A tyrosine on a helix of the target, a DUF7343 domain-containing protein from Thermoprotei, lay where both chains of an antibody Fv met its surface. Around it, hydrophobic side chains alternated with lysines, and an arginine projected from a nearby loop. All structures and binding effects described here came from computation and should not be taken as experimental findings.

Target sequence: MQRLFLNFVAKGKGEIILEEAPLLDDKDKQILEVIRKFGGEVAQTIVVKYTGLPKSTISRKIRKLEKMGYIKVIRKGRINILKIVKEEE

Starting Fv: VH: EVQLVESGGGLVQPGGSLRLSCAASGFTFSISDMHWVRQAPGKGLEWVAGIVPRFDKTYYADSVKGRFTISADTSKNTAYLQMNSLRAEDTAVYYCARDDGRRLATIAYWGQGTLVTVSS VL: DIQMTQSPSSLSASVGDRVTITCRASQDVDYLLAWYQQKPGKAPKLLISWADNLASGVPSRFSGSGSGTDFTLTISSLQPEDFATYYCQQYYTLTETFGQGTKVEIK

In silico complex, binder last:
């Protein structure tokens, strides 16, 4: 059974937006924070290093974050570069 | 230009304490990882401790946990290694080192080293 | 912690020889593997990062390869200035580790 969660987003004048959206969990937010700390663009394996999360977890989360539009994955040879393209709320 | 200058080495008795300093210049200290790496006479390199200012975290090799503390004073561009409960096996040249800080996140810059001798 | 094991511990070689040194990690370290050169009385010098990325100013006779757990440093034609001790280092985890070193000596 999957619950729908309401995201309360106060944009400017207290506007409430009801939306059916995938939630960012603590690990998703940790990944985005590491990318931001490196100036918004960093190699995926560096995110693995500084989060301490398993490589497979990072791979799964990166696919989710790209699908949600928060990051873009740029392949340069064998290296995946992660770039923030949307700020989280 | 990146420069790292270690100081504070010397002779100390077992059980004693010593504080090493690493004066740094030529980079933004708050975003670079700093490391201490030691080398016992005639032996290989051993990573000892690291500080990650970007995330306000410190990390230690098992051989020194609970005895050594790495710290930094960003206002002075200086890293420190506080060494307590020193043992003979801590005798080594201690290098201060810095990662590239850009995209590589690997040790690229080394100081000249400072000798610590732990002997009765 | 991730253990790094180098082979061989030492080797003797002549100028012009092709030298190969291996490094094995106890766990997957992806591409975050570096090689250093150290001469007696000197600080180590970075040769290679990212397993195969040659550092600035390092001669092209040095090359690196590998990923995951098995890595190789190759010197294609050994020069007199290459007689030194070589170390691998993983920096995949925040608790970084060095291999035990490989001494390259004159035959």

HC and LC mark residues of the binder's heavy and light chains, numbered sequentially along each chain; residues without a prefix belong to the target. The tyrosine, Y50, initially touched HC D33, HC V52, HC F55 and LC L94. Each variant was made from the best design so far, called the parent sequence.

## Variant 1: HC 102

The replacement R to G at HC position 102, in CDR-H3, removed an arginine that only grazed F38. The variant behaved as an improved binder in the prediction and became the parent sequence. Glycine made equally little contact, so the contacts did not explain the gain. Shedding a positive charge near a lysine-rich surface may have helped.

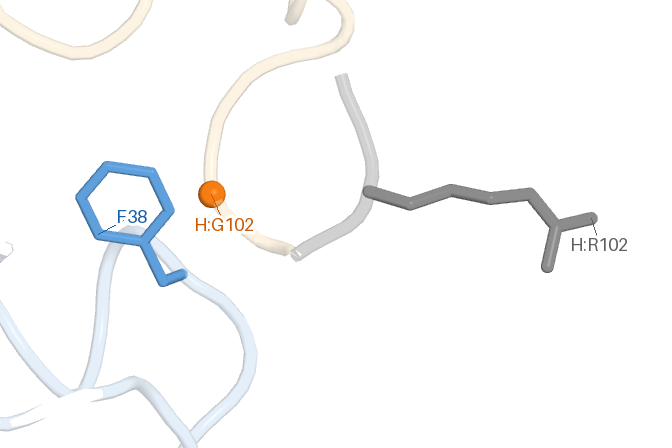
R to G at HC 102 near F38, with the earlier binder laid onto the new pose (old side chain gray, new orange, target residues blue). Throughout, dashed lines are the polar contacts of just the one model drawn; only those that persist from model to model count as bonds in the text.

## Variant 2: LC 30

In CDR-L1, LC D30 formed a hydrogen bond to T45 and a salt bridge with K55. Introducing D to Y at this position sharply lowered predicted affinity, and the parent was kept. The variant could not be placed reliably on the target. A bulky, neutral ring was probably a poor substitute for a carboxylate that served both partners.

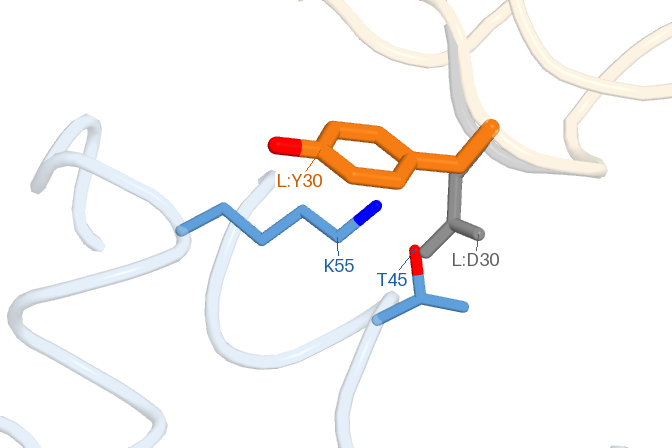
D to Y at LC 30 beside T45 and K55, with the variant laid onto the earlier design's pose.

## Variant 3: LC 32

L to H at LC position 32 replaced a CDR-L1 leucine resting against T45 and I46. It amounted to a severe downgrade in modelled binding and was dropped. No dependable binding geometry emerged, but the polar imidazole plausibly suited this largely nonpolar patch less well.

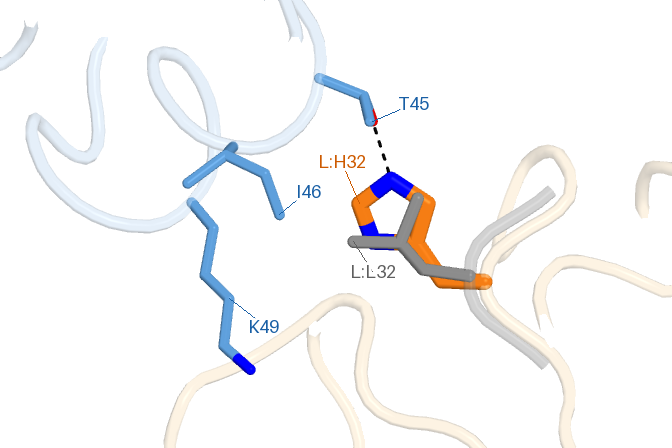
L to H at LC 32, with T45, I46 and K49.

## Variant 4: LC 52

D to E at LC position 52 lengthened the CDR-L2 acid paired with R78. Compared with the parent sequence, it produced roughly equivalent predicted binding, and aspartate stayed. Glutamate preserved the salt bridge and also lay against the arginine, suggesting that this charge pair tolerated either length.

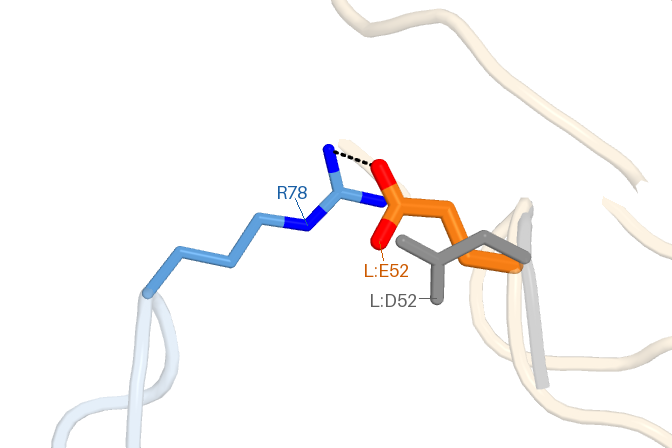
D to E at LC 52 beside R78.

## Variant 5: LC 51

A to E at LC position 51 altered the neighboring alanine, which scarcely reached R78. Swapped into the parent sequence, it impaired computed binding and was not retained. The glutamate packed and paired with R78, while HC R103 gained a salt bridge to E41 and contact with I81. However, LC W50 lost its packing against T45 and I46, which may have cost more than the new ion pairs supplied.

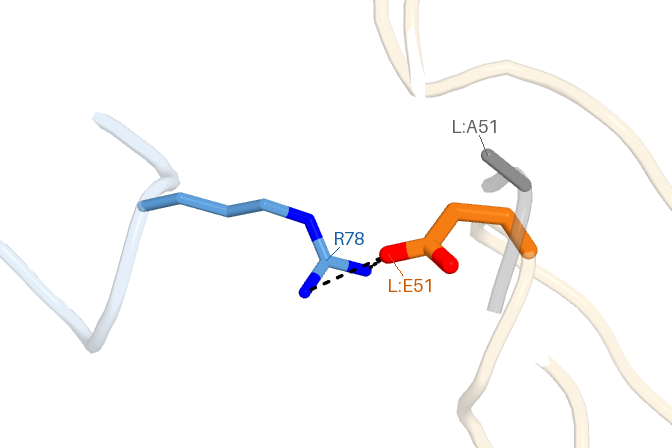
A to E at LC 51 beside R78.

## Variant 6: HC 52 and LC 91

V to P at HC position 52, in CDR-H2, came together with Y to V at LC position 91, in CDR-L3. The old valine touched Y50, and the old tyrosine bonded to K49 through its backbone. Set against the parent sequence, the variant showed far superior predicted binding, and both replacements were carried forward.

Both positions kept those contacts. Elsewhere, HC A105 settled against K49, while LC W50 lost contact with T45 and LC G66 lost a backbone hydrogen bond to R78. The loops may have fitted more closely around K49, but neither replacement could be credited alone.

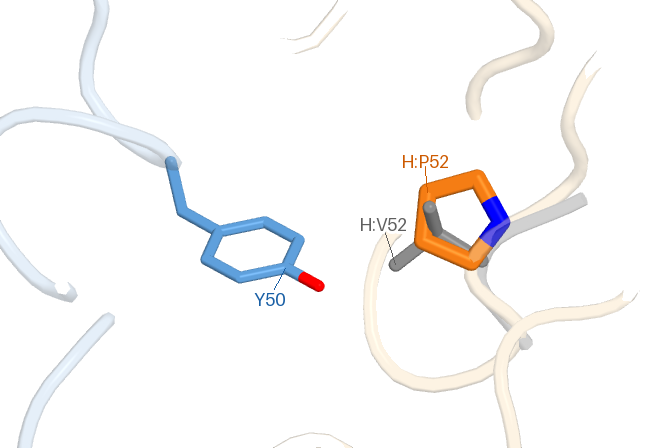
V to P at HC 52 beside Y50.

## Variant 7: HC 103 and LC 91

R to G at HC position 103 was paired with V to Y at LC position 91. The arginine leaned on F38 and hydrogen-bonded to the backbones of F38 and E41; the valine's backbone bonded to K49. This variant behaved as a badly compromised binder in the model and was discarded.

Glycine merely brushed I46, while tyrosine kept the backbone bond. LC W50 regained T45, but HC A105 lost K49, and LC Y31 lost T45 and I79. Either replacement could have contributed.

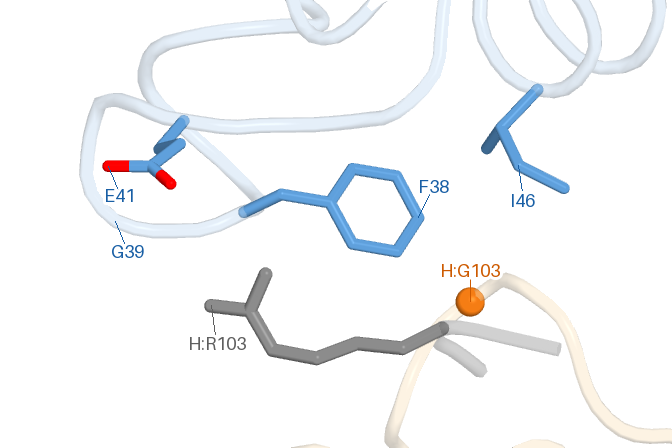
R to G at HC 103, with F38, G39, E41 and I46.

## Variant 8: HC 105

HC A105, in CDR-H3, lay against K49. Introducing A to G here greatly lowered expected affinity, so alanine remained. Glycine hardly reached the lysine. The single methyl group apparently supplied valuable packing, and it may also have restrained the loop.

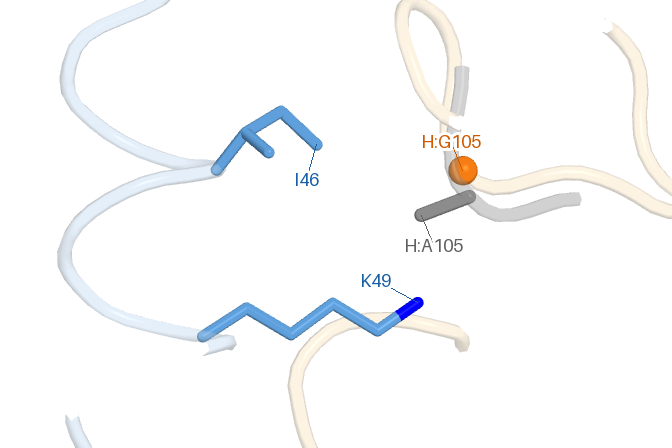
A to G at HC 105, with I46 and K49.

## Variant 9: HC 56 and LC 91

D to G at HC position 56 removed a CDR-H2 acid with no persistent target contact, while V to Y at LC position 91 changed the residue whose backbone bonded to K49. The pair represented a large predicted downgrade and was set aside.

Glycine made no lasting contact and the backbone bond survived, but HC A105 again lost K49. That loss in both tyrosine reversions suggested that the smaller LC V91 let CDR-H3 approach the lysine, although neither variant isolated the effect.

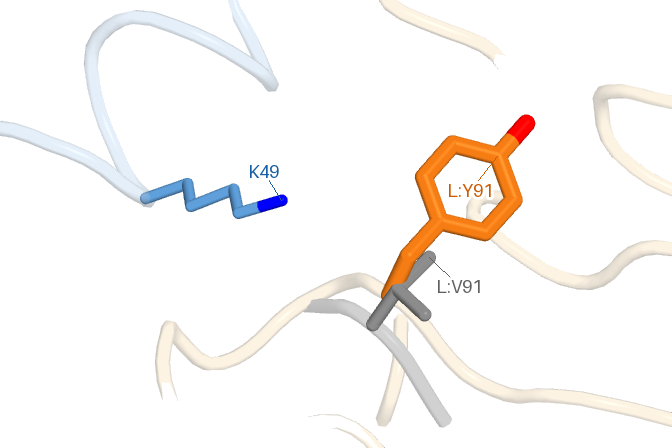
V to Y at LC 91 beside K49.

## Variant 10: HC 54

R to G at HC position 54 removed a CDR-H2 arginine that hydrogen-bonded with K37 and lay across K37 and F38. Relative to the parent sequence, it produced much looser modelled binding and was rejected. Glycine only skimmed K37, and HC F55 lost V34, K37 and F38. New contacts from HC P53 to F38, HC D56 to K37 and HC A105 to I46 did not compensate. The arginine probably both gripped the helix and positioned its aromatic neighbor.

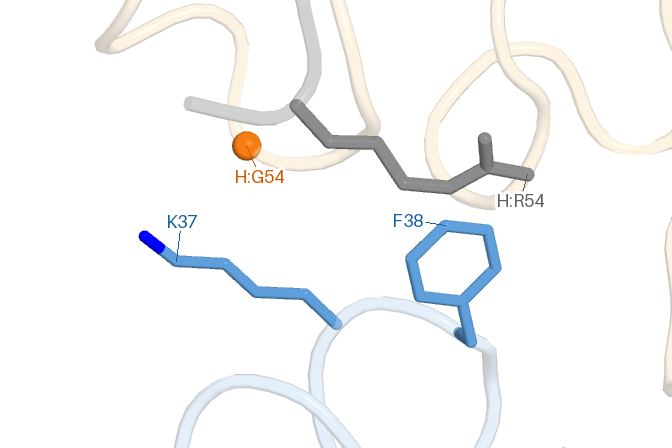
R to G at HC 54, with K37 and F38.

## Variant 11: HC 103

R to Y at HC position 103 exchanged the arginine bonded to the backbones of F38 and E41. Placed in the parent sequence, it strongly impaired predicted binding, and arginine was retained. Tyrosine rested on V42 without those bonds, and HC A105 lost K49. The ring evidently could not stand in for a long, flexible hydrogen-bond donor.

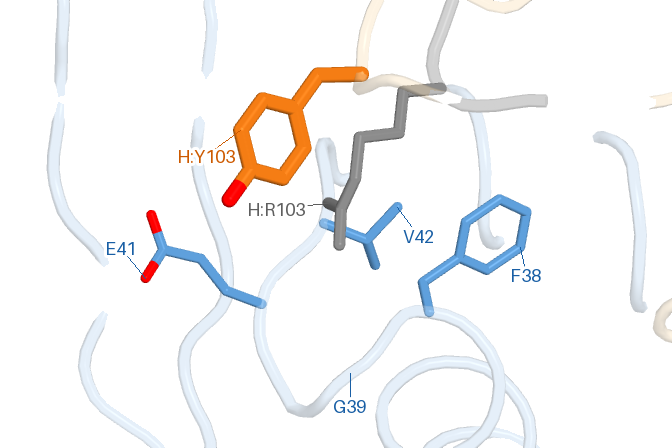
R to Y at HC 103, with F38, G39, E41 and V42.

## Variant 12: HC 101

G to P at HC position 101 changed a CDR-H3 residue with no stable target contact. Judged against the parent sequence, the variant's computed binding was superior, and it became the new parent. Proline made no stable contact either, but HC L104 now packed against F38 and I46, and framework residue LC G66 recovered its backbone bond to R78. Proline's restricted backbone may have favored a loop shape that presented the leucine to the target.

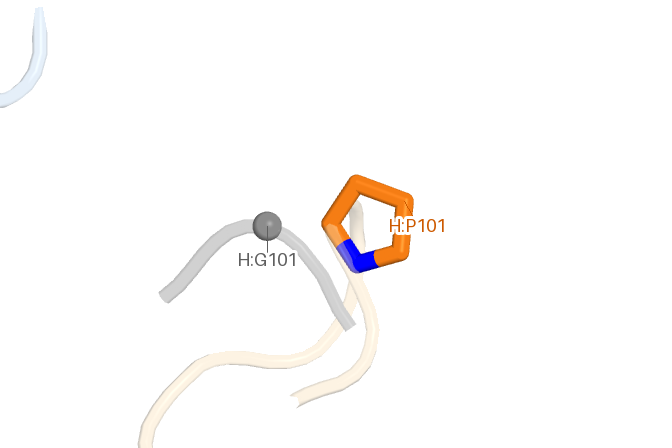
G to P at HC 101, with no target residue near enough to be drawn.

## Variant 13: HC 55

F to E at HC position 55 replaced the CDR-H2 ring that touched V34, K37, F38 and Y50. The variant behaved as a compromised binder in the prediction and was not adopted. Glutamate found no steady partner. HC R54 lost its own backbone's bond to K37 and its packing on F38, and LC G66 lost R78. Despite the nearby lysine, this patch seemed to prefer a nonpolar surface to an acid.

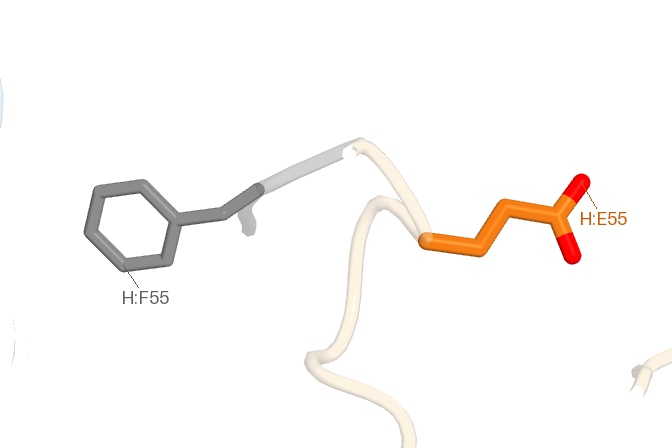
F to E at HC 55, with the earlier binder laid onto the new pose and no target residue near enough to be drawn.

## Variant 14: HC 105

A to V at HC position 105 enlarged the side chain touching K49. Introducing it markedly lowered predicted affinity, and the parent stood. Valine contacted I46 and Y50 instead of K49, while I46 lost HC L104 and gained LC L32. Together with the glycine result, this implied a space suited to a methyl group and little more.

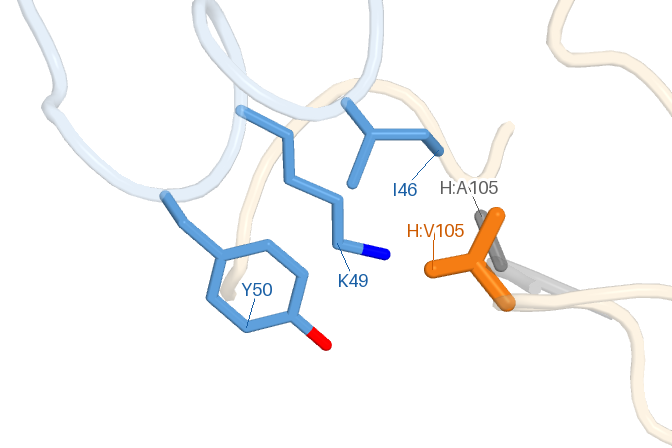
A to V at HC 105, with I46, K49 and Y50.

## Variant 15: LC 91

V to K at LC position 91 put a charge on the residue whose backbone bonded to K49. This was a major downgrade to modelled binding, and valine stayed. The bond persisted, but the new lysine sat close to K49, making charge repulsion a likely cause.

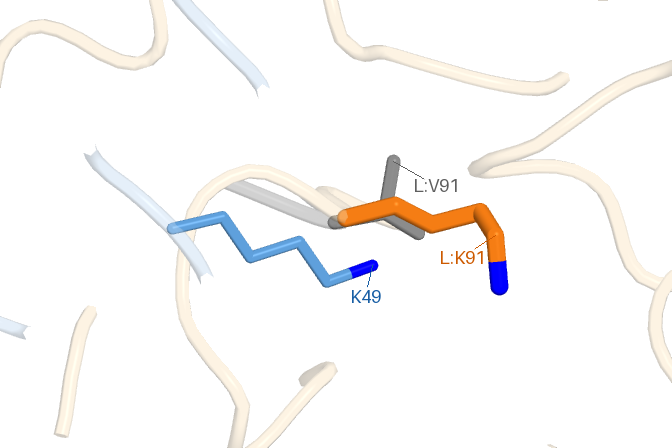
V to K at LC 91 beside K49.

## Variant 16: LC 31 and LC 92

Y to V at LC position 31 removed a ring touching T45, R78 and I79, and Y to A at LC position 92 removed one touching V48. Compared with the parent sequence, they produced looser predicted binding, and neither was kept. Valine only grazed R78, and alanine K49. LC L32 gained I46 and LC W50 gained T45, but the tryptophan lost its backbone bond to R78. Reduced aromatic coverage probably mattered, though each position's share was unresolved.

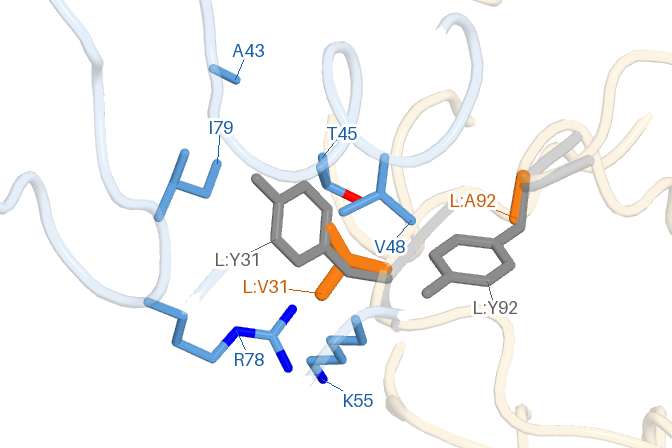
Y to V at LC 31 and Y to A at LC 92, with A43, T45, V48, K55, R78 and I79.

## Variant 17: HC 55

F to W at HC position 55 enlarged the ring lying against V34, K37, F38 and Y50. Swapped into the parent sequence, it impaired expected binding, so phenylalanine remained. Tryptophan touched the same residues, leaving the decline unexplained by contacts alone. Its shape may have fitted less well.

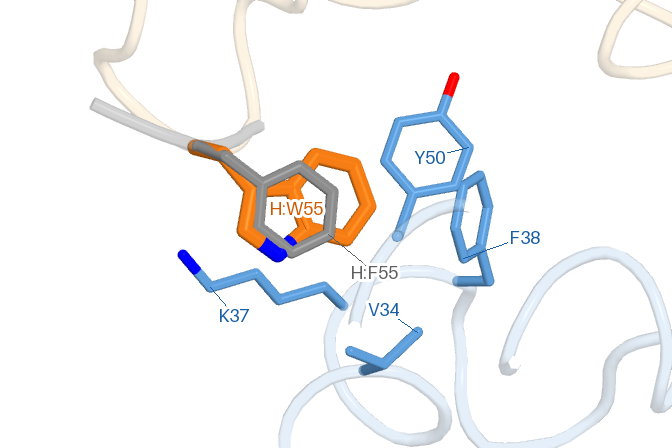
F to W at HC 55, with V34, K37, F38 and Y50.

## The final design and the target's preferences

Variant 12 was the best design overall, with a confidently modelled interface and far better predicted binding than the start. It carried V to P at HC position 52, G to P at HC position 101, R to G at HC position 102 and Y to V at LC position 91.

Final Fv: VH: EVQLVESGGGLVQPGGSLRLSCAASGFTFSISDMHWVRQAPGKGLEWVAGIPPRFDKTYYADSVKGRFTISADTSKNTAYLQMNSLRAEDTAVYYCARDDPGRLATIAYWGQGTLVTVSS VL: DIQMTQSPSSLSASVGDRVTITCRASQDVDYLLAWYQQKPGKAPKLLISWADNLASGVPSRFSGSGSGTDFTLTISSLQPEDFATYYCQQVYTLTETFGQGTKVEIK

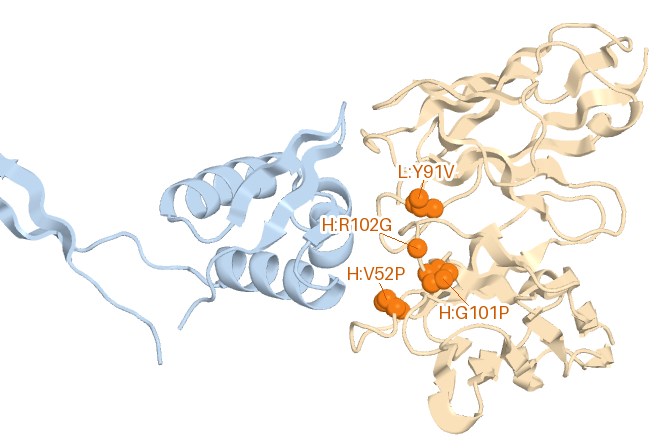
The whole final complex, with the target pale blue, the binder pale orange and side chains that differ from the start as orange spheres.

The predictions favored phenylalanine at HC 55 against V34, K37, F38 and Y50, with arginines at HC 54 and HC 103, where hydrogen bonds to the target backbone were available. HC D33 and HC P52 also met Y50. Around K49, which paired with LC E96, they favored alanine at HC 105 and probably a compact, neutral residue at LC 91. Proline at HC 101 and glycine at HC 102 helped with little or no direct contact, possibly by shaping CDR-H3.

On the light chain, the preferred residues were aspartate at LC 30 near T45 and K55, leucine at LC 32, and tyrosines at LC 31 and LC 92, tested only together. Either acid served at LC 52 opposite R78. The predictions disfavored a positive charge beside K49, polar replacements at hydrophobic contacts, extra bulk at HC 55 or HC 105, and a new salt bridge gained at the expense of existing packing.